Mutating a nanobody against UPF0235 protein A3K68_02990

The target was UPF0235 protein A3K68_02990, from Euryarchaeota.

Target sequence: MAGPIVREVEGHLVLEVVVAPGAARTEVRGEDPWRRALRIRVAAPARAGEANAELVRFLAERLRVPPSSVRIVSGARSNRKRVVLLDVPRDAVERALGTWRT

Starting nanobody, numbered sequentially along the chain: EVQLVESGGGLVQPGGSLRLSCAASGFTISDYVMAWFRQAPGKEREFVAESDDEGYADYGASVVGRFTMSRDDSKNTVYLQMNSLRAEDTAVYYCAALPIGASLSSPIYWGQGTLVTVSS

A model of the two together, with the target as the first chain:
């Protein structure tokens, strides 16, 4: 996963995400090179609250952390989102969310 | 060989509308994220719109509400409908394609561009 997609800030990771709602299933669909973000489809309607909840559920599940460790801190009403990951190491993020690379 | 050919650019008055087309060959757009970018003189290339393989579209902040991207898989073509055009929309518009699942190191395919001029 490229450096600008995941950053370390004050002991936690910040993940850049571009969300596409209305999908049949929630999944990572690669990286967005022009917005430097992880491309994620969510199985939820294009309503910010519903898409945000599904994004948090998916990330928490993939990273094997509680949902409280996954917090959308920017872009709650936008497809471009910034997500704080508490107590999650960078290499765990890259392994869990970067498997589509192989 | 992969090719993207844009068309539909031209001169238009402020407040007017224009529709761009991008015909793809050498691949099927159903397996790609398709996008529009633009570059005005003296500026960096700017993201305009994208559409994924399930038809979801997203837009740059400067064009949201005015531009609509669509795709027609049967013609292997994507479109950009541009409404309420302004002088600052003047640019060369480029079609781009990225395979689903690509990484930041994957090559992006680009078209040659089509010029849009918004002027009185």
């Amino acid at each position: 996963m490229a450096g600008p997609i995941v950053r370390e800030v004050e002991g936690h990771l910040v993940l850049e995400v571009v969300v596409a709602p209305g999908a049949a299933r929630t999944e990572v669909r690669g990286e967005d090179p022009w917005r430097r973000a992880l491309r994620i489809r969510v199985a939820a309607p294009a309503r910010a609250g519903e898409a945000n909840a599904e994004l948090v559920r998916f990330l928490a599940e993939r990273l094997r952390v509680p949902p409280s460790s996954v917090r959308i801190v920017s872009g709650a009403r936008s497809n471009r989102k910034r997500v704080v990951l508490l107590d999650v190491p960078r290499d765990a993020v890259e392994r869990a969310l970067g498997t589509w690379r192989t | 060989e992969v090719q993207l050919v844009e068309s539909g650019g031209g001169l238009v008055q402020p407040g007017g509308s224009l529709r761009l087309s991008c015909a793809a060959s050498g691949f099927t757009i159903s397996d790609y994220v398709m996008a529009w970018f633009r570059q005005a003189p003296g500026k960096e290339r700017e993201f305009v719109a994208e559409s994924d393989d399930e038809g979801y579209a997203d837009y740059g902040a400067s064009v949201v509400g005015r531009f609509t991207m669509s795709r027609d898989d049967s013609k292997n073509t994507v479109y950009l409908q541009m409404n309420s055009l302004r002088a600052e929309d003047t640019a060369v518009y480029y079609c781009a394609a990225l395979p689903i699942g690509a990484s930041l190191s994957s090559p992006i395919y680009w078209g040659q561009g089509t010029l849009v001029t918004v002027s009185s």

All structures and effects on binding described here came from computation, not experiment.

In the first candidate, V33W, the nanobody's predicted hold on the target was weaker. Val33 in CDR1 had rested against the target's Trp34 and Arg39, and with tryptophan there the complex could not be placed reliably. An indole was probably too bulky for that space. The starting design remained the reference, meaning the best design so far and the basis for the next candidate.

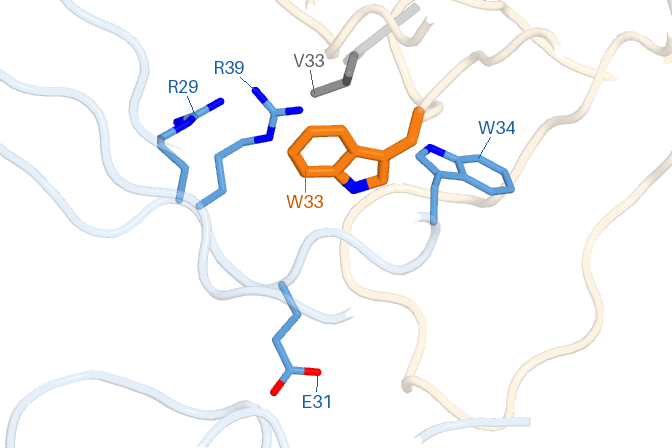
V33W near target Arg29, Glu31, Trp34 and Arg39, with the old side chain gray, the new one orange and target residues blue. In every panel, a dashed line is a polar contact in that particular model; only those that persist from model to model count as bonds in the text.

A102T+I108L, both in CDR3, seemed to hurt predicted binding. Ala102 had formed a backbone-to-backbone hydrogen bond with target Glu31, while Ile108 lay against target Pro33 and Trp34. The variant had no dependable pose. Adding a branch at 102 or moving one at 108 could have spoiled the fit, but the two effects could not be separated.

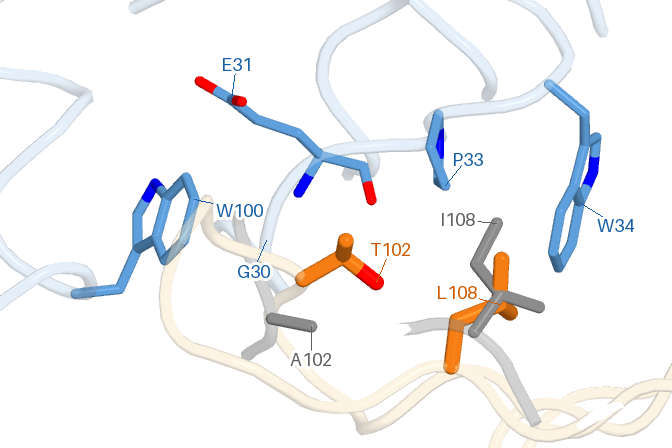
A102T+I108L laid onto the earlier pose, near target Glu31, Pro33 and Trp34.

Relative to the reference, E50S+D58N was predicted to strongly disfavor complex formation. In CDR2, Glu50 had formed salt bridges with target Arg35 and Arg39 and a hydrogen bond to Trp34. Asp58 had paired with the same Arg35 and hydrogen-bonded to target Asn79. No trustworthy pose emerged, plausibly because both negative charges facing these arginines were gone.

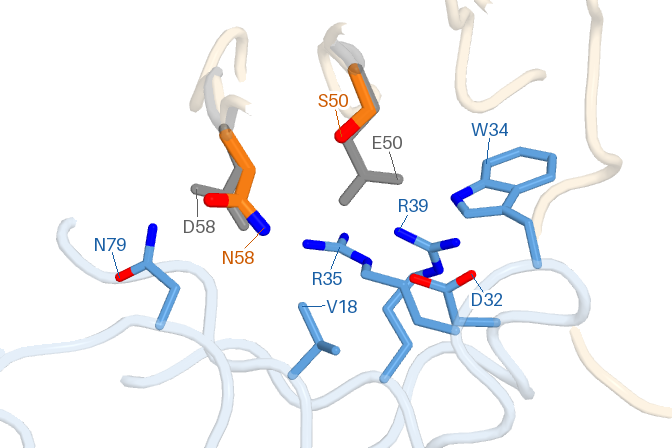
E50S+D58N laid onto the earlier pose, near target Trp34, Arg35, Arg39 and Asn79.

With L98H in CDR3, the modelled hold was much stronger. Histidine kept the leucine's contacts with target Pro33 and Trp34 and added a hydrogen bond to Arg39. A flat ring with polar nitrogens may suit a spot where a hydrophobic surface borders a charged group. Elsewhere, the binder's Glu54 gained a salt bridge with target Arg29 and its Leu104 reached target Pro4, while framework Phe47 lost contact with Trp34. This candidate became the reference.

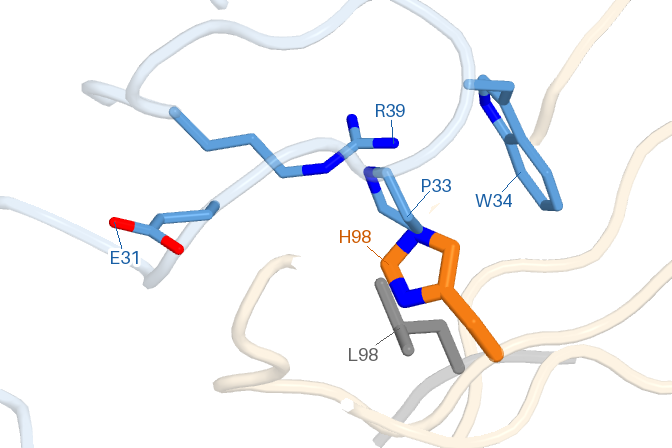
L98H beside target Pro33, Trp34 and Arg39.

S103R+L104P in CDR3 seemed to hurt predicted binding badly. Ser103 had only grazed the target, and its replacement lay against target Arg101, putting like charges together. Leu104 had touched target Ala2, Pro4, Ile5, Glu31, Pro33 and Arg36, with a backbone hydrogen bond to Glu31. Proline, which has no backbone NH, lost that bond and touched only Glu31. The binder's Tyr56 also lost its hydrogen bond to target Asn79. Losing the leucine looked costly, though the repulsion may have contributed.

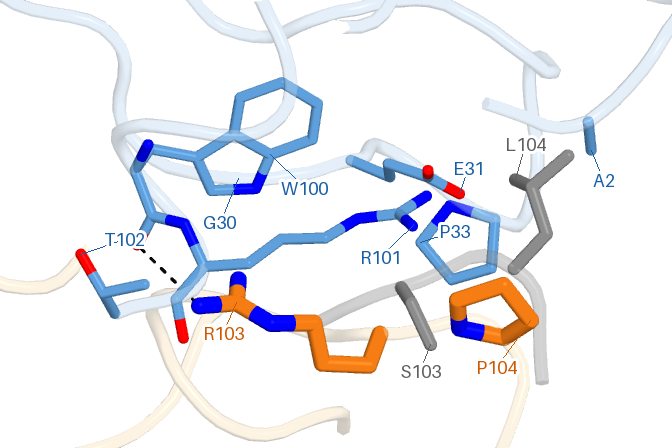
S103R+L104P near target Ala2, Glu31, Pro33 and Arg101.

E50D left predicted complex formation essentially unaffected. Like glutamate, aspartate sat close to the target's negative Asp32 yet formed salt bridges with Arg35 and Arg39. The binder's Phe47 gained contact with Arg35 and its Glu54 lost the bridge to Arg29. Charge apparently mattered more than length here, and the reference kept Glu50.

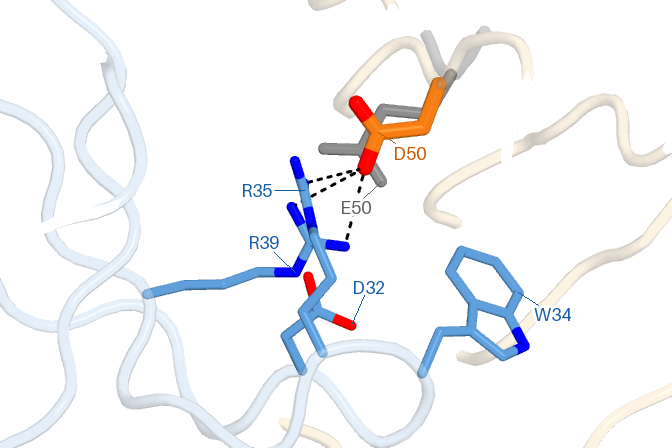
E50D among target Asp32, Trp34, Arg35 and Arg39.

In the D53Q variant, the computed hold was weaker. Asp53 in CDR2 had paired with target Arg29, whereas neutral glutamine found no lasting partner. The binder's Val33 also lost contact with target Arg39, and its Tyr56 with Pro21 and Asn79, suggesting that the salt bridge had helped seat the neighboring residues.

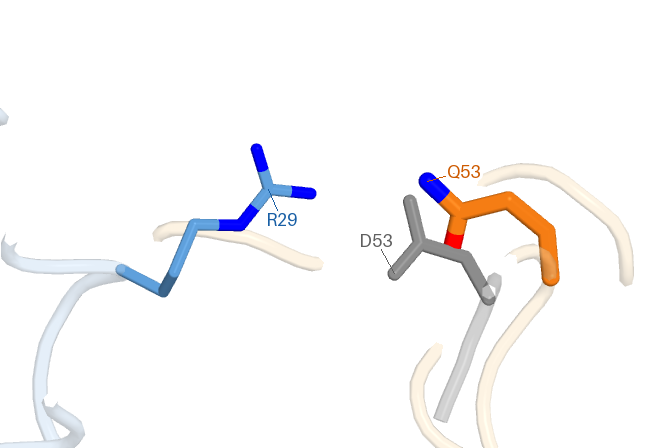
D53Q beside target Arg29.

E50V seemed very harmful to predicted binding and left the pose uncertain. Valine removed any repulsion from target Asp32, but it could not pair with Arg35 or Arg39. Since aspartate had been tolerated, the likely lesson was that position 50 needed a carboxylate.

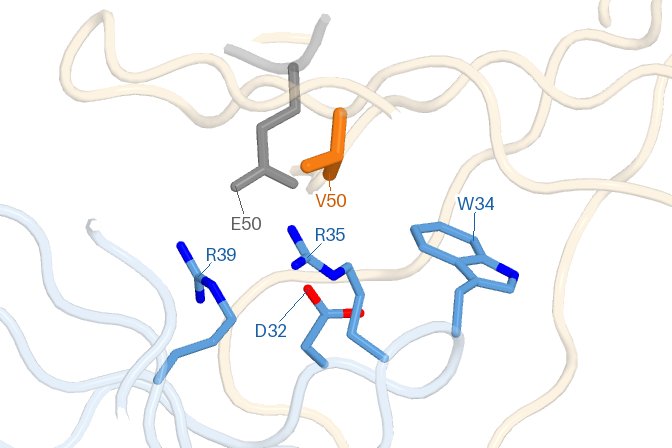
E50V near target Asp32, Arg35 and Arg39.

Against the reference, D53Q+H98F was predicted to disfavor the complex strongly, and no reliable arrangement was found. The mutations removed the acid that paired with target Arg29 and the imidazole that hydrogen-bonded to Arg39. D53Q alone had cost less, so phenylalanine probably added to the damage, perhaps by being too large or too nonpolar beside Pro33, Trp34 and Arg39.

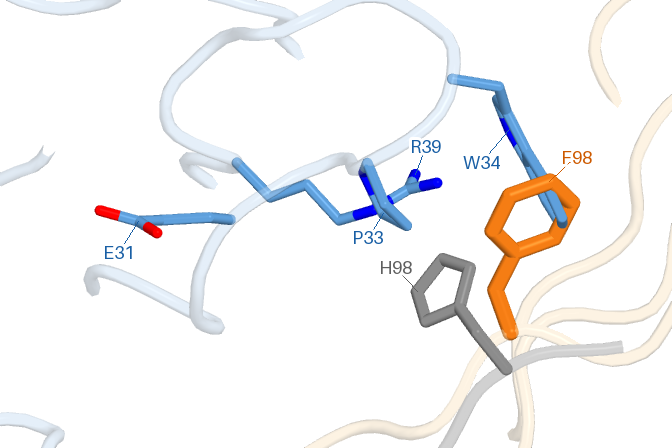
H98F laid onto the earlier pose, near target Pro33, Trp34 and Arg39.

With G101A in CDR3, the predicted hold was weaker. Both residues only brushed target Arg29, Gly30 and Trp100, so the contacts did not explain the loss. The loop may have needed a backbone conformation that glycine adopts more easily.

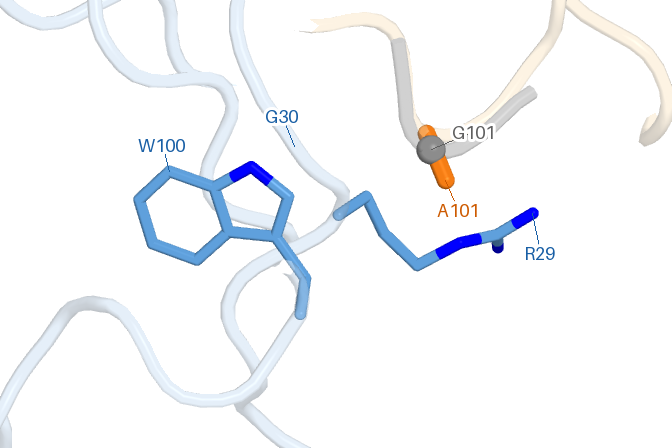
G101A near target Arg29, Gly30 and Trp100.

S103R+I108V seemed to help predicted binding. Where serine had made only glancing contact, Arg103 lay against target Trp100, formed a salt bridge with Glu31 and hydrogen-bonded to the backbone of Gly98. Val108 kept the isoleucine's contacts with target Pro33 and Trp34. The binder's Gly101 gained a backbone hydrogen bond to Trp100, although His98 lost its bond to Arg39 and Leu104 its contact with Pro4. Arginine's reach offered a plausible explanation, but neither mutation was tested alone. Both were carried forward, and the result made proline the likelier culprit in S103R+L104P.

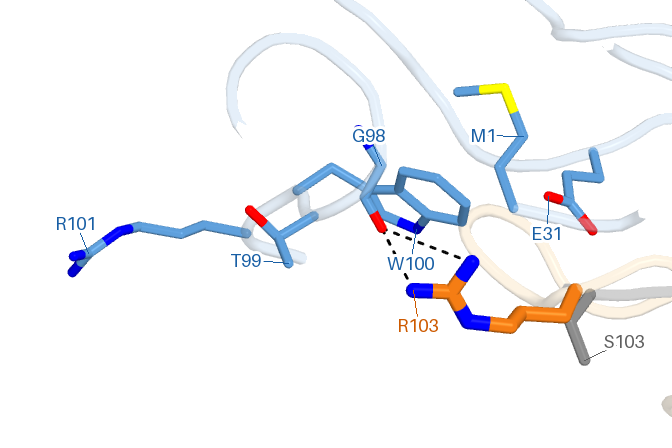
S103R near target Glu31, Gly98, Trp100 and Arg101.

A35G+D52E was predicted to favor complex formation. In CDR1, Ala35 had pressed against target Trp34, which glycine hardly reached. In CDR2, Asp52 had paired with target Arg41, while the longer Glu52 bridged Arg29 and Arg39. The binder's Asp53 gave up Arg29 and its Glu54 gave up Arg41, but Phe47 and Glu50 settled against target Arg35, and Ala102 against Pro33. Better charge pairing, more room for Trp34, or both could have been responsible. This became the new reference.

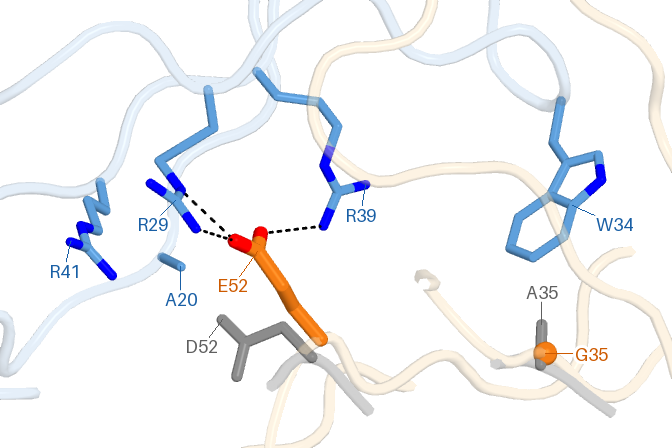
A35G+D52E near target Arg29, Trp34, Arg39 and Arg41.

In the L104F variant, the modelled hold was much weaker. Phenylalanine kept the backbone bond to target Glu31 and the contacts with Ile5 and Arg36, but traded Ala2 and Pro4 for Asp32 and Pro33. The binder's Gly101 and Arg103 lost their hydrogen bonds to target Trp100 and Gly98, and a new bridge from Asp53 to target Arg41 did not compensate. The larger ring probably displaced the loop.

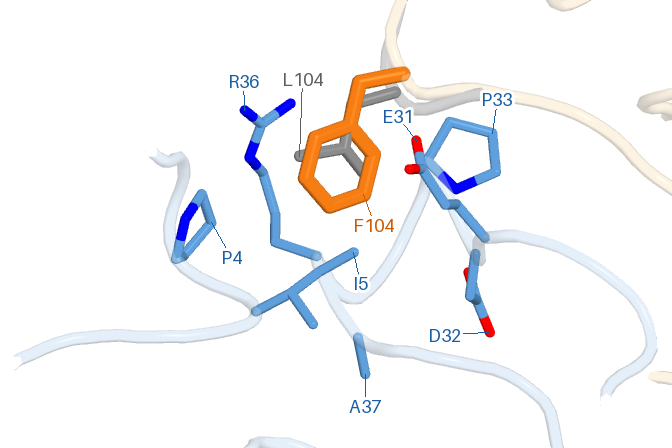
L104F among target Pro4, Ile5, Glu31, Asp32, Pro33 and Arg36.

R103L+L104P seemed to do serious harm to predicted binding. Leu103 had no persistent contact to replace the arginine's interactions with target Gly98 and Trp100. Pro104 again touched only Glu31 and lost the backbone bond. The binder's neighboring Gly101 and Ala102 also let go of target Trp100 and Pro33. Either mutation could have contributed, though both candidates containing Pro104 fared very poorly.

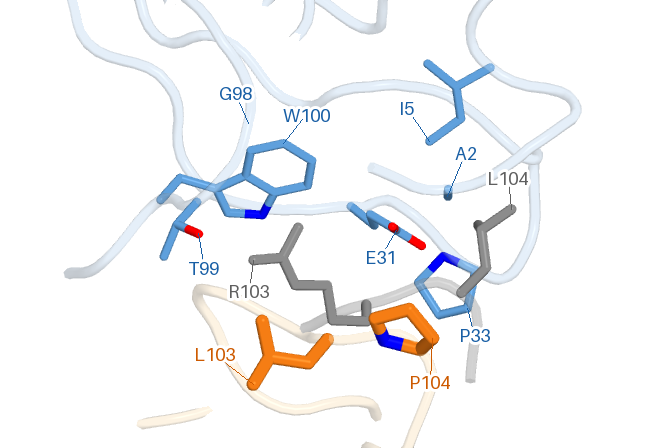
R103L+L104P near target Ile5, Glu31, Gly98 and Trp100.

Compared with the reference, Y56W+D58G in CDR2 was predicted to disfavor the complex. Tryptophan still covered target Ala20 and Pro21, but touched Asn79 without the tyrosine's hydrogen bond. Glycine gave up the aspartate's salt bridge with Arg35 and its bond to Asn79. The binder's Glu50 picked up a bond to Asn79, but Gly101 and Arg103 lost their bonds to the target. The missing charge was a plausible cause, although the larger ring could not be ruled out.

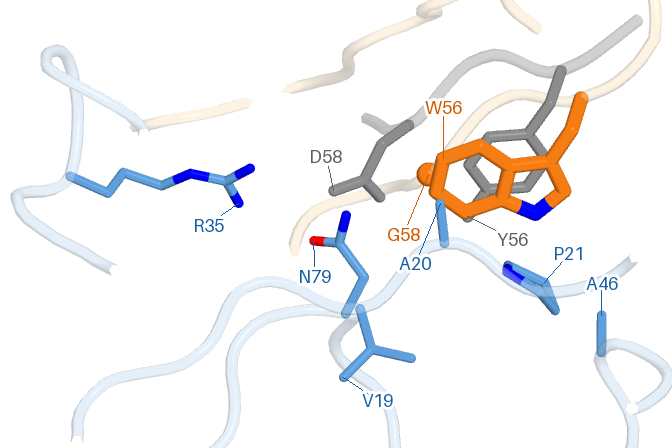
Y56W+D58G near target Ala20, Pro21, Arg35 and Asn79.

With A102P, the computed hold was far weaker. Alanine had paired its backbone with that of target Glu31 and touched Pro33, while proline merely skimmed target Arg101. The binder's Gly101 and Arg103 lost their hydrogen bonds too, and Val33 left target Trp34. Proline's rigid ring and missing NH likely prevented CDR3 from lying along the target's strand.

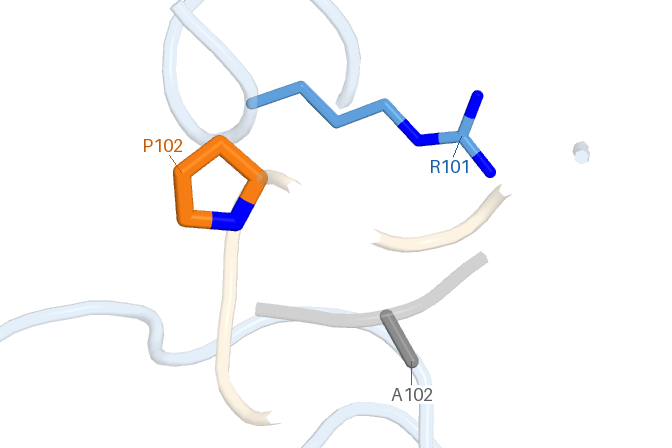
A102P near target Arg101, with the old binder laid onto the new pose.

Y56F seemed not to matter for predicted binding. Phenylalanine kept the contacts with target Ala20 and Pro21 and lost only the hydrogen bond to Asn79, so the ring appeared to be the useful part. The reference retained Tyr56.

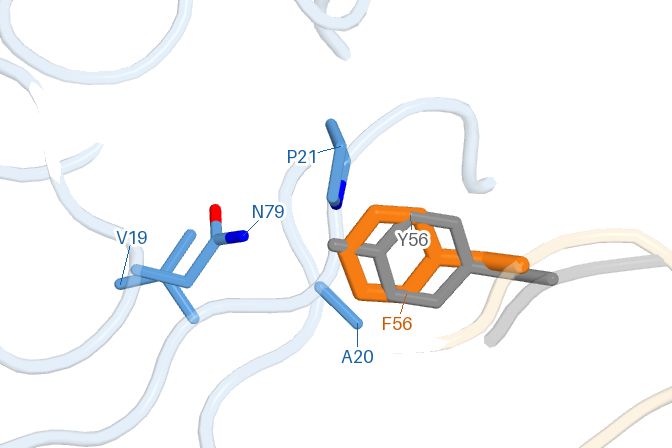
Y56F beside target Ala20, Pro21 and Asn79.

V108P was predicted to disfavor complex formation. Valine had touched both target Pro33 and Trp34, whereas proline reached only Trp34. The binder's Arg103 gained a bridge to target Glu31 and Leu104 gained contact with Pro33, but Ala102 lost Pro33 and Glu50 lay less closely against Arg35. Proline may have covered the patch less well or strained the loop.

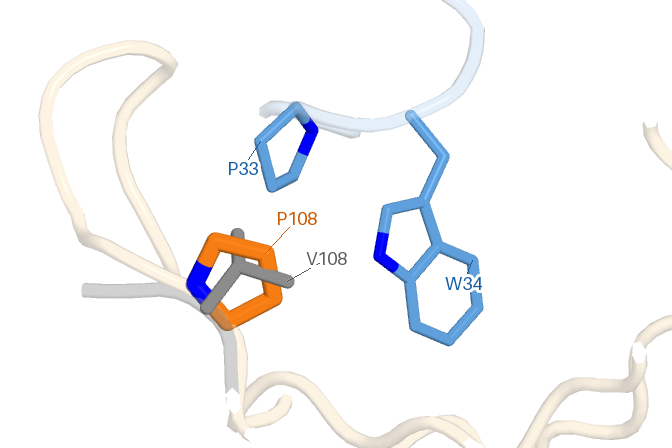
V108P beside target Pro33 and Trp34.

The best design overall was the reference that carried A35G+D52E+L98H+S103R+I108V. Its predicted binding was far better than that of the starting nanobody, and its interface was modelled with confidence.

Final sequence: EVQLVESGGGLVQPGGSLRLSCAASGFTISDYVMGWFRQAPGKEREFVAESEDEGYADYGASVVGRFTMSRDDSKNTVYLQMNSLRAEDTAVYYCAAHPIGARLSSPVYWGQGTLVTVSS

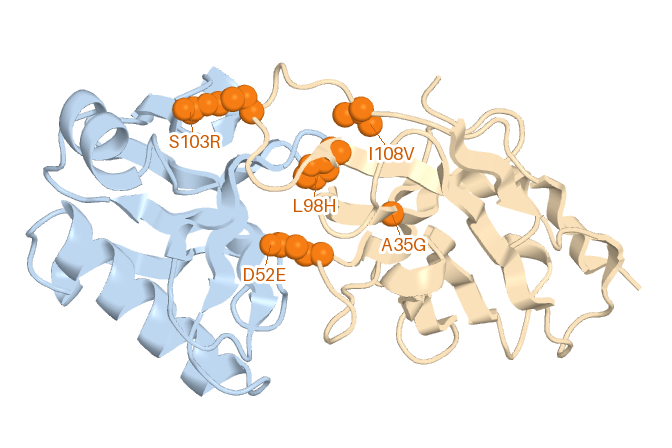
The whole final complex, with the target pale blue, the binder pale orange and side chains that differ from the start as orange spheres.

Taken together, the predictions favored a binder that surrounded target Trp34 and neighboring Pro33 with closely fitting side chains. Val33, His98 and Val108 did this, supported by framework Phe37 and Trp110. Histidine outperformed leucine at 98, even though its hydrogen bond to Arg39 did not persist. Beside this patch, the target's Arg29, Arg35 and Arg39 called for acids in CDR2. Either glutamate or aspartate served at 50, with Glu52 and Asp58 completing the pairing. At 56, tyrosine or phenylalanine could cover target Ala20 and Pro21.

In CDR3, the predictions favored glycine at 101, alanine at 102 with its backbone paired to target Glu31, arginine at 103 reaching Gly98 and Trp100, and leucine at 104 against the target's N-terminal residues. The support for Gly35, Glu52, Asp58, Arg103 and the choice of valine at 108 came from paired mutations, so it was less certain. The changes to avoid were removing the CDR2 acids, putting large aromatics at 33, 104 and probably 98, and introducing proline at 102, 104 or 108.